# Editing a minibinder against SsgA

The target was the sporulation and cell division protein SsgA.

Target sequence: MKHTVVERELELRLVLSPERSVPVPAKLGYRSDDPYAVHITFHINSDRPVHWTFARELLVEGVFRPCGHGDVRVWPTKVKGRSVVLMALSSPDGDALLEAPAPQVSAWLERTLRVVPPGAEFDQLRIDDGLAELLAR

Starting binder sequence: SEEKLEKALAFYKENPDDAEGFAELMKEVHEDIAKEKRKEGDFNGVALARLVLLKIAVSFAGEQGASDENVDKVHKAVVKALSSAN

Co-folded model of the target and the binder:
């Protein structure tokens, strides 16, 4: 079945301390056949890419106000006058705090929302492609 | 894995000009961690491990008094090495 891919390459910053961060090349990903999820791929161009996967709605809310708990928290802020989206990722083995440029995240996120609007995610899932084709006539 | 991480840090302490060698050792640490996490189906944990190891490597270089230029070399070398990791 065909699906739409919405991607954006961007530079995240990994926060090391309140005073220091380093750039990490990354890619934001969304696929219409997985309409509730978004993916961040770190270190693009890997033979075996690794992804952090979480709910799209965390970003939809998190670009505007603090959202999430547990292993993914997202909130907007400013760093040295630049609007950023902070993402705190947690596991038993460690934590990471990432800064993402808010304009690029928002622009990409709006593209994903044009492809599958909020509330349309269930309709996007293809539970029975054969039955759907027969009924479509 | 803890032993490999300790060896990687000791290597950098003794060879602060060899950012690529350090990065290759950090890649080996990551590959051990990733193997175990993939067995458990913890793919988010693999991704987070890469970020944590990058944070450790760059922070350690700074703690050892490396110049900003040498910290940058460590950062770039580790990103490159981890990007080719399994």
């Amino acid at each position: 079945m065909k699906h739409t891919v919405v991607e954006r390459e961007l530079e995240l910053r990994l926060v090391l301390s309140p005073e220091r961060s380093v750039p990490v090349p990354a890619k934001l990903g969304y696929r219409s056949d997985d309409p509730y999820a978004v993916h961040i791929t770190f270190h693009i161009n890997s033979d075996r890419p690794v992804h952090w996967t979480f709910a799209r709605e965390l970003l939809v809310e998190g670009v505007f106000r603090p959202c999430g708990h547990g292993d993914v928290r997202v909130w907007p802020t400013k760093v040295k006058g630049r609007s950023v989206v902070l993402m705190a990722l947690s596991s038993p083995d460690g934590d990471a705090l990432l800064e993402a440029p808010a304009p690029q995240v928002s622009a990409w996120l709006e593209r994903t929302l044009r492809v599958v609007p909020p509330g349309a995610e269930f309709d996007q899932l293809r539970i029975d492609d054969g039955l759907a084709e027969l009924l479509a006539r | 894995s803890e032993e490999k991480l300790e060896k990687a840090l000791a290597f950098y302490k003794e060879n602060p000009d060899d950012a690529e060698g350090f990065a290759e050792l950090m890649k080996e640490v990551h590959e051990d961690i990733a193997k175990e996490k993939r067995k458990e189906g913890d793919f988010n944990g693999v991704a987070l491990a890469r970020l944590v190891l990058l944070k450790i490597a760059v922070s350690f270089a700074g703690e050892q008094g490396a110049s900003d230029e040498n910290v940058d070399k460590v950062h770039k070398a580790v990103v490159k090495a981890l990007s080719s990791a399994n």

All structures and outcomes below come from computed predictions, and none was measured.

## Round 1: G62->I

Binder G62, in helix 3, only grazed target R20. The G62->I variant was predicted to bind far more tightly than the starting design and became the incumbent, the design used for further edits. Isoleucine lay against target R20, and binder A47 also reached target W52. The added hydrocarbon probably covered the nonpolar stem of the arginine, which glycine could not do.

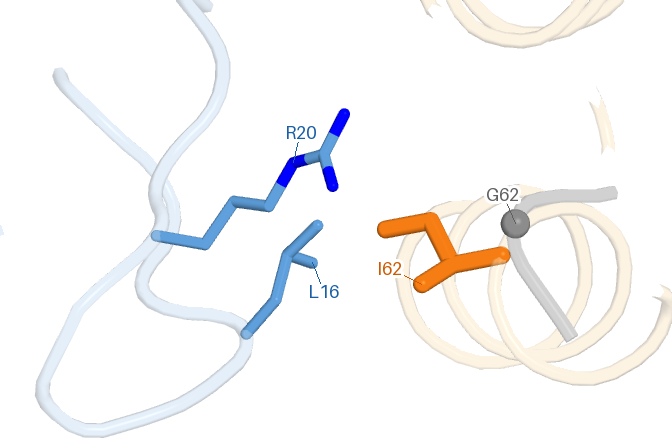
G62->I beside target L16 and R20, with the old residue in gray, the new one in orange and target residues in blue. The close-ups each come from a single predicted structure, whose polar contacts are dashed; only those that persist from model to model count as bonds in the text.

## Round 2: K55->R

Binder K55, in helix 3, rested on target L16 and hydrogen-bonded to the backbone of target D95. For the K55->R variant, predicted affinity fell relative to the incumbent, so lysine stayed. Arginine kept the charge and the same contacts, which left the loss unexplained.

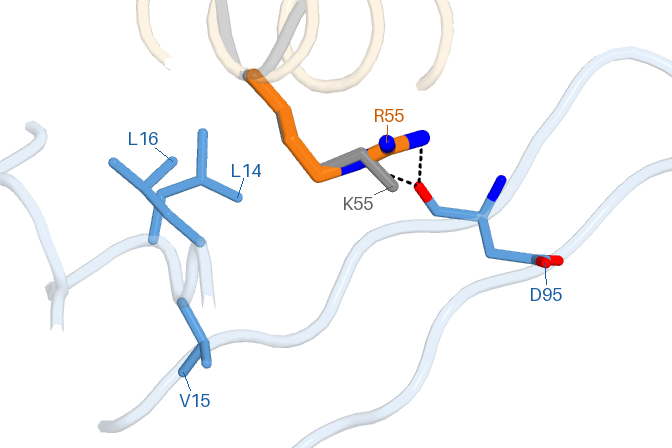
K55->R with target L14, V15, L16 and D95.

## Round 3: F43->E

Binder F43, in helix 3, made marginal contact with target H51. The F43->E variant, set against the incumbent, was predicted to be an equivalent binder and was not adopted. Glutamate was just as peripheral, which may explain why such different chemistry was tolerated.

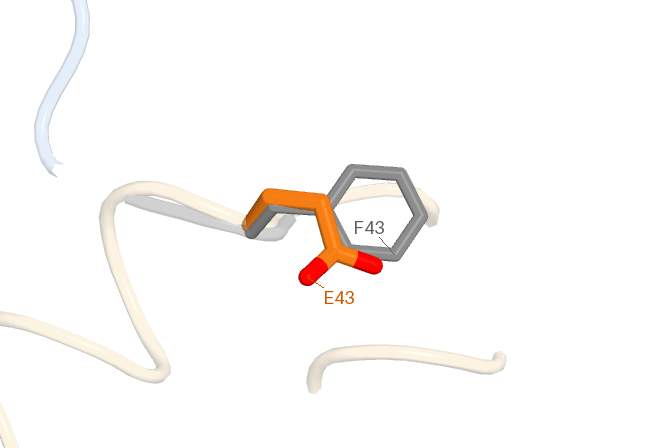
F43->E, with no target residue near enough to be drawn.

## Round 4: R50->T

Binder R50, in helix 3, lay against target H43 and V50 and hydrogen-bonded to the backbone of target R48. The predicted outcome for R50->T was a loss of affinity, and the incumbent stood. Threonine touched target I44 instead, while binder S83 shifted its hydrogen bonding from target S46 to I44. The short side chain probably could not cover the surface that arginine had spanned.

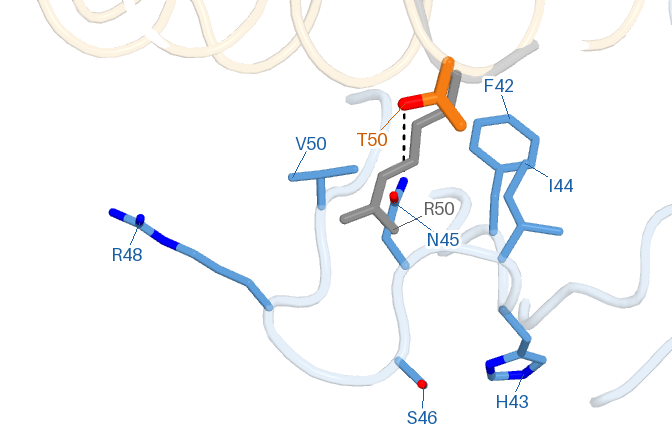
R50->T with target H43, I44, S46, R48 and V50.

## Round 5: K55->H

Histidine replaced the binder lysine that linked target L16 and the D95 backbone. With K55->H swapped in, the binder ended up much weaker in the prediction, and lysine was retained. The variant could not be placed reliably on the target. Histidine, shorter and mostly uncharged, may have been unable to reach that backbone.

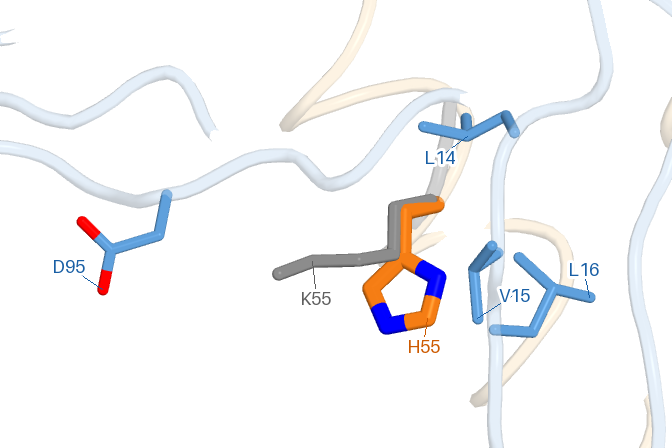
K55->H laid onto the incumbent's pose, near target L14, V15, L16 and D95.

## Round 6: K37->H, V46->W, R50->T and V79->H

Binder K37, in helix 2, formed a salt bridge with target D93. Binder V46 touched target V50, binder R50 spanned target H43, R48 and V50, and binder V79 brushed target H43. The combined variant was predicted to bind less tightly than the incumbent and was set aside.

Binder H37 hydrogen-bonded to target D93, binder W46 still met target V50, and binder H79 reached target P25. Binder T50 had no lasting partner, and binder S83 lost its bond to target S46. The result agreed with round 4, although the lost salt bridge or the other edits could also have mattered.

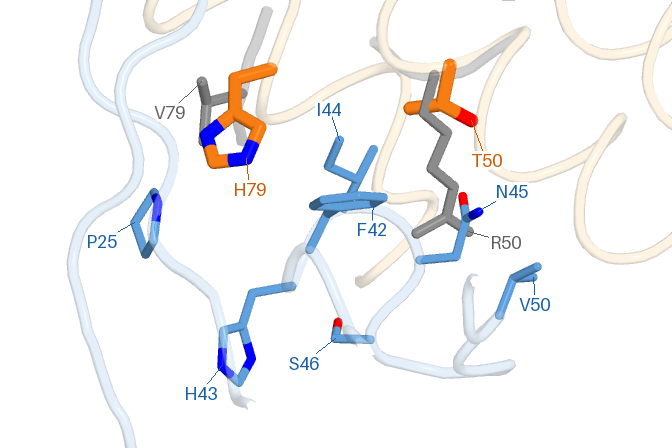
R50->T and V79->H with target P25, F42, H43, S46 and V50.

## Round 7: A47->W, K55->W, S59->Y and H75->N

Binder A47 nestled among target F42, V50, H51 and W52. Binder K55 engaged target L16 and D95, binder S59 skimmed target L16, and binder H75 met target V22 and P23, hydrogen-bonding to the latter's backbone. For this variant, predicted affinity fell sharply, and the incumbent remained. No dependable arrangement of the complex emerged. The bulky aromatics may have crowded helix 3 off the target's strands, but no edit was tested separately.

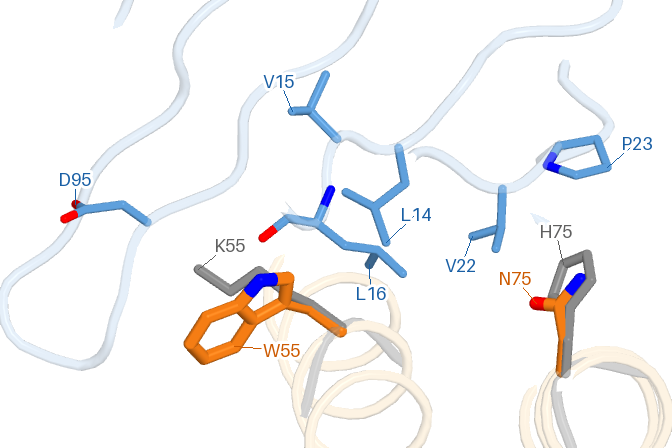
K55->W and H75->N laid onto the incumbent's pose, near target L16, V22, P23 and D95.

## Round 8: S83->V

Binder S83, in helix 4, touched target H43 and used its backbone to hydrogen-bond to target S46. The S83->V variant, set against the incumbent, was a stronger predicted binder and replaced it. Valine nestled against both target residues, although that hydrogen bond disappeared. Binder A47 also left target W52, and binder H75 lost its bond to target P23. Better packing at position 83 plausibly outweighed these losses.

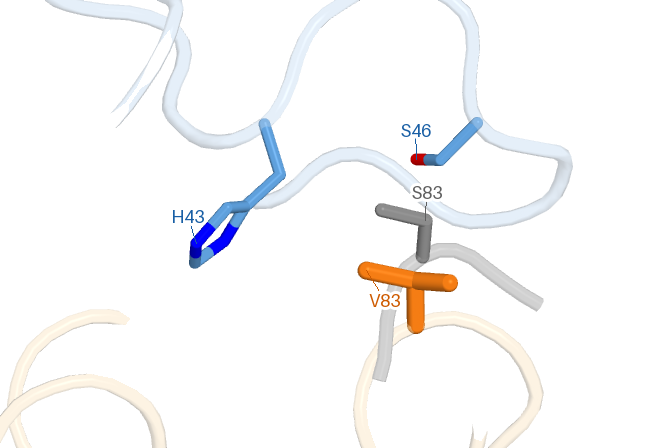
S83->V with target H43 and S46.

## Round 9: F43->E, H75->F, V79->L and V83->N

Binder F43 and V79 lightly touched target H51 and H43, respectively. Binder H75 rested on target V22 and P23, and binder V83 on target H43 and S46. The predicted outcome for these edits was a large loss of affinity, and none was kept. The binder's placement was too uncertain for contacts to explain the loss. F43->E had been neutral earlier, which pointed toward the helix 4 edits or the combination.

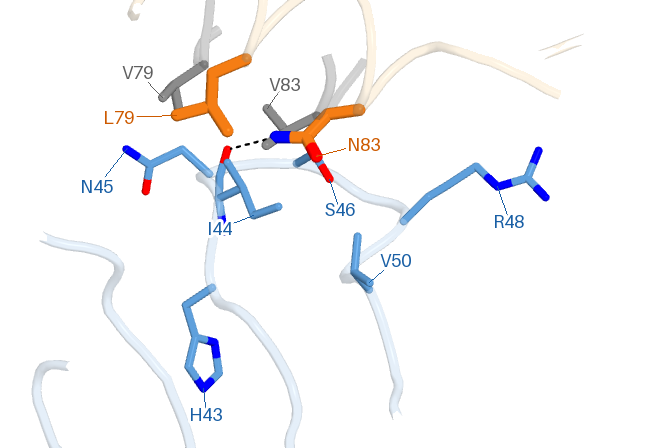
V83->N and V79->L with target H43, I44, N45 and S46.

## Round 10: A47->D, L51->Q, L54->V and V79->I

Binder A47 contacted target F42, V50 and H51, and binder L51 sat among target F42, A96 and L98. Binder L54 met target L14, while binder V79 grazed target H43. With these edits swapped in, the design ended up a far weaker predicted binder and was dropped. It had no reliable modelled position. Burying aspartate and glutamine against a largely nonpolar patch was probably costly, though the individual effects were not separated.

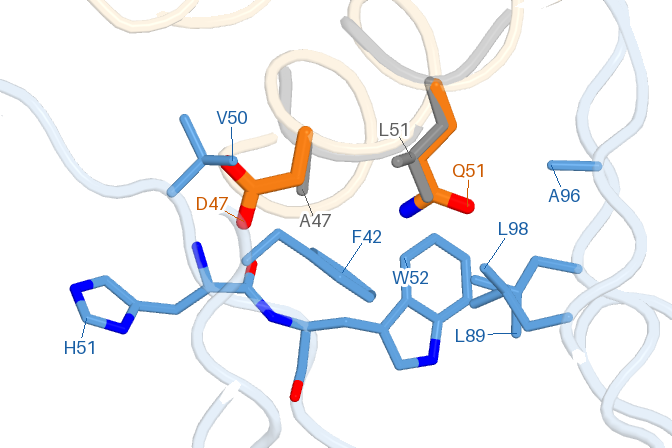
L51->Q and A47->D laid onto the incumbent's pose, near target F42, V50, W52, A96 and L98.

## Round 11: H30->Y

Binder H30, in helix 2, had no persistent contact with the target. The H30->Y variant was predicted to bind much less tightly than the incumbent, which stayed. The complex could not be modelled with confidence, and the contacts offered no explanation.

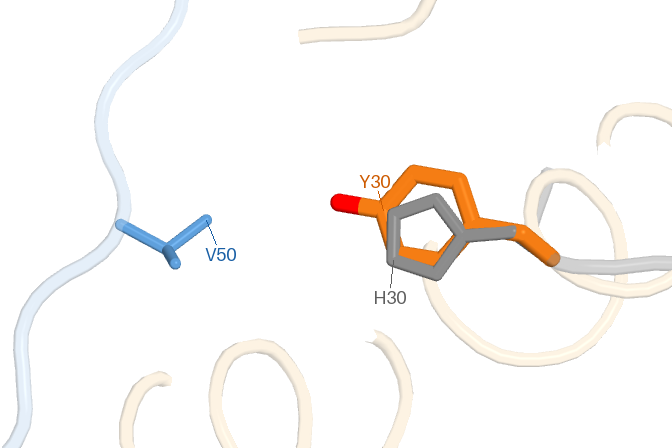
H30->Y laid onto the incumbent's pose, near target V50.

## Round 12: V79->L

Binder V79, in helix 4, just reached target H43. For the V79->L variant, computed affinity fell relative to the incumbent, so valine stayed. Leucine reached target P25, binder V46 met target V50, and binder H75 regained its bond to target P23. However, binder R50 lost its bond to target R48, and binder V83 left target S46. The longer side chain may have shifted the binder away from that target loop.

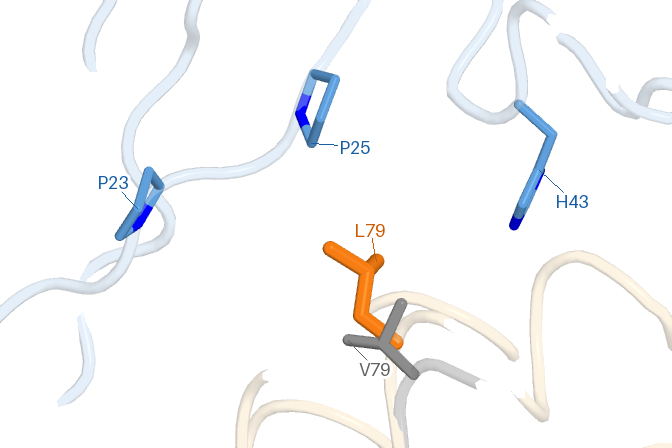
V79->L with target P23, P25 and H43.

## Round 13: V83->Q

Binder V83 lay against target H43 and S46. The V83->Q variant, set against the incumbent, was a weaker predicted binder and was discarded. Glutamine hydrogen-bonded to the backbone of target H43 and touched target I44. The new bond apparently did not repay the loss of valine's compact fit.

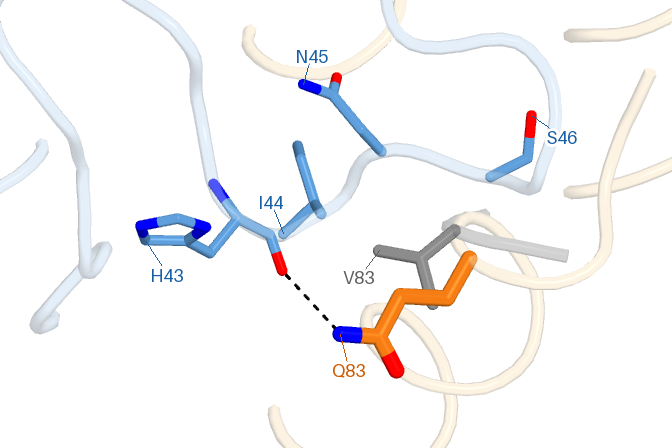
V83->Q with target H43, I44, N45 and S46.

## Round 14: H30->Y, R50->F, V79->L and V83->S

Binder H30 lacked a steady partner, while binder R50 engaged target H43, R48 and V50. Binder V79 brushed target H43, and binder V83 met target H43 and S46. The predicted outcome for the combination was a gain of affinity, and it became the incumbent.

Binder Y30 leaned on target H43 and hydrogen-bonded to it, and binder F50 settled against target V24, F42 and H43. Binder L79 reached target P25, and binder S83 restored its backbone bond to target S46. Among other shifts, binder H75 regained its bond to target P23, while binder N86 lost its bond to target R48.

H30->Y and V79->L had each been unfavorable alone, and V83->S reversed an earlier gain. Phenylalanine may have seated the binder so that these residues fitted around target H43 together. R50->F was never tested alone, however, so the gain belonged to the set.

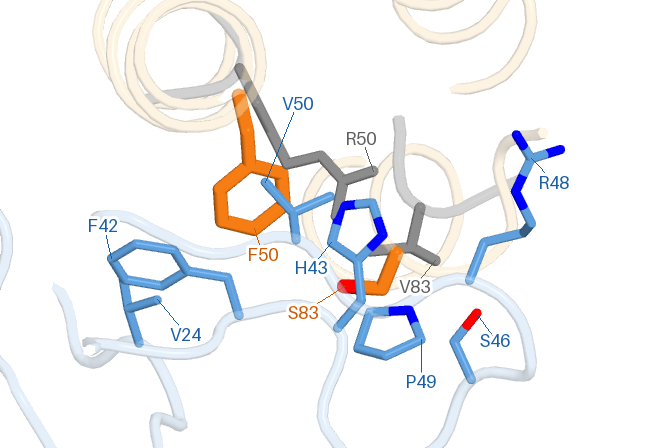
R50->F and V83->S with target V24, F42, H43, S46 and R48.

## Round 15: S83->Q

Binder S83 again touched target H43 and bonded to target S46. With S83->Q swapped in, the design was predicted to bind much like the incumbent, which was retained. Glutamine only skimmed target P25, F42, H43 and I44. Binder A47 left target F42, and binder L82 lost its backbone bond to target H43. The contacts did not explain why these losses were tolerated.

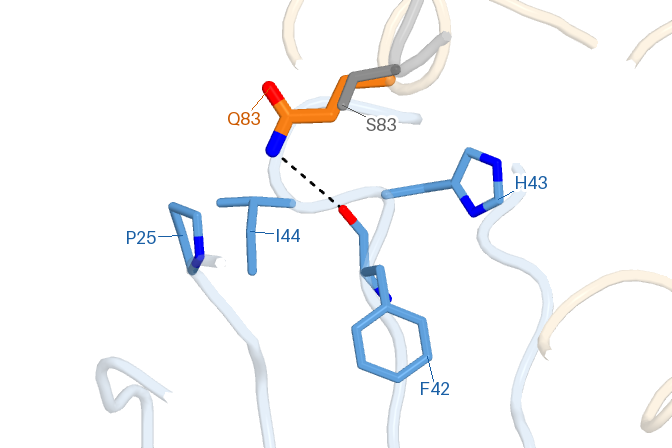
S83->Q with target P25, F42, H43 and I44.

## Round 16: V58->M

Binder V58, in helix 3, rested on target L16. The modelled complex with the V58->M variant was about as tight as the incumbent's, and valine stayed. Methionine kept that contact and extended to target V22, but binder L82 lost its bond to target H43. The changes may have offset each other.

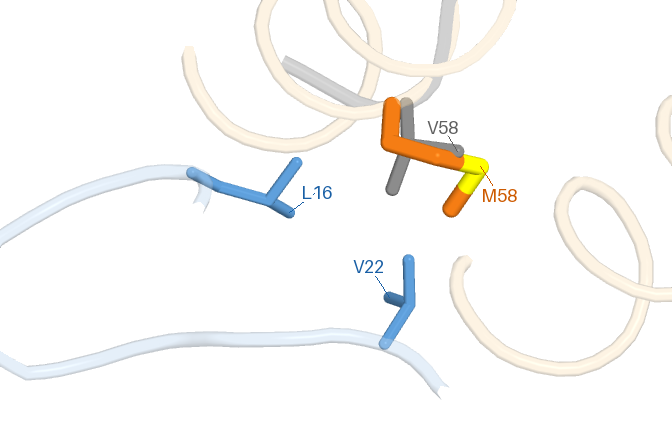
V58->M with target L16 and V22.

## Round 17: S59->T

Binder S59, in helix 3, lay at the fringe of target L16. For the S59->T variant, predicted affinity stayed level, and the incumbent was unchanged. Threonine made the same glancing contact, so its extra methyl group probably found little to cover.

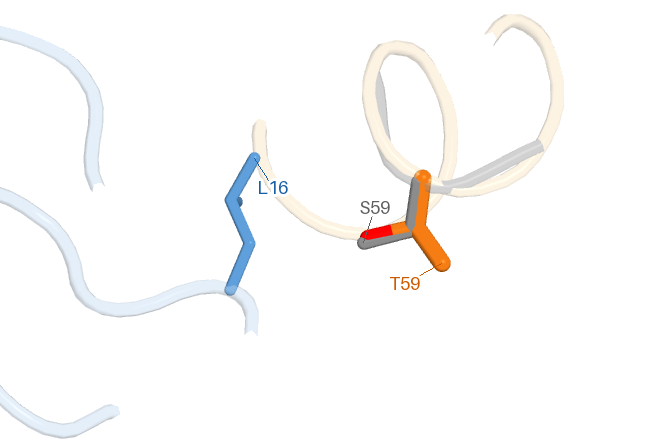
S59->T with target L16.

## Round 18: D68->E

Binder D68, in helix 4, formed a salt bridge with target R20. The D68->E variant, set against the incumbent, was an equivalent predicted binder and was not adopted. Glutamate preserved the bridge, suggesting that the flexible arginine accommodated either length.

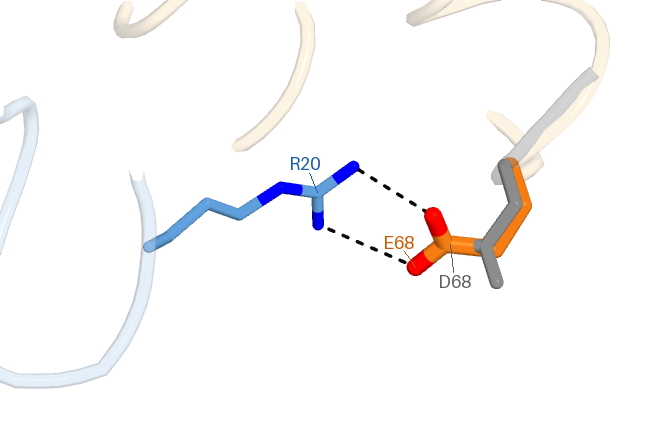
D68->E with target R20.

## What SsgA wants from a binder

The best design overall came from round 14. It differed from the start by H30->Y, R50->F, G62->I and V79->L, had a confidently modelled interface, and was predicted to bind far more tightly.

Final binder sequence: SEEKLEKALAFYKENPDDAEGFAELMKEVYEDIAKEKRKEGDFNGVALAFLVLLKIAVSFAIEQGASDENVDKVHKAVLKALSSAN

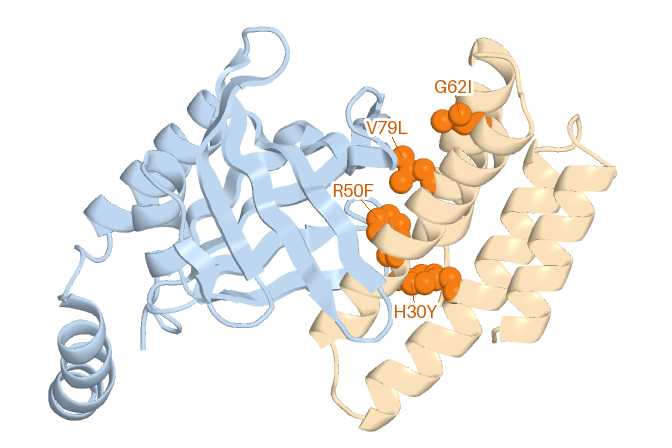
The final complex, with the target in pale blue, the binder in pale orange and side chains that differ from the start as orange spheres.

The predictions favored a largely nonpolar helix 3 lying across the target's strands. Small binder A47 fitted against target F42 and W52, while binder L48, L51, L54 and V58 covered a surface including target L89, A96, L98, L14 and L16. Isoleucine at binder position 62, against target R20, gave the largest gain from a single edit. At position 55, lysine reached the backbone of target D95 and was preferred to arginine or histidine.

Around target H43 and P25, the predictions favored aromatic binder Y30 and F50 together with L79 and S83 as a set. With binder R50 present, valine was preferred at positions 79 and 83. Binder K37 and D68 supplied charges complementary to target D93 and R20, and binder positions 43, 58, 59 and 68 tolerated the single edits tried.

The predictions argued against threonine at binder position 50 and against adding Y30 or L79 alone. Less certainly, because those edits came in groups, they also disfavored bulky or charged residues at position 47 and a polar residue at position 51.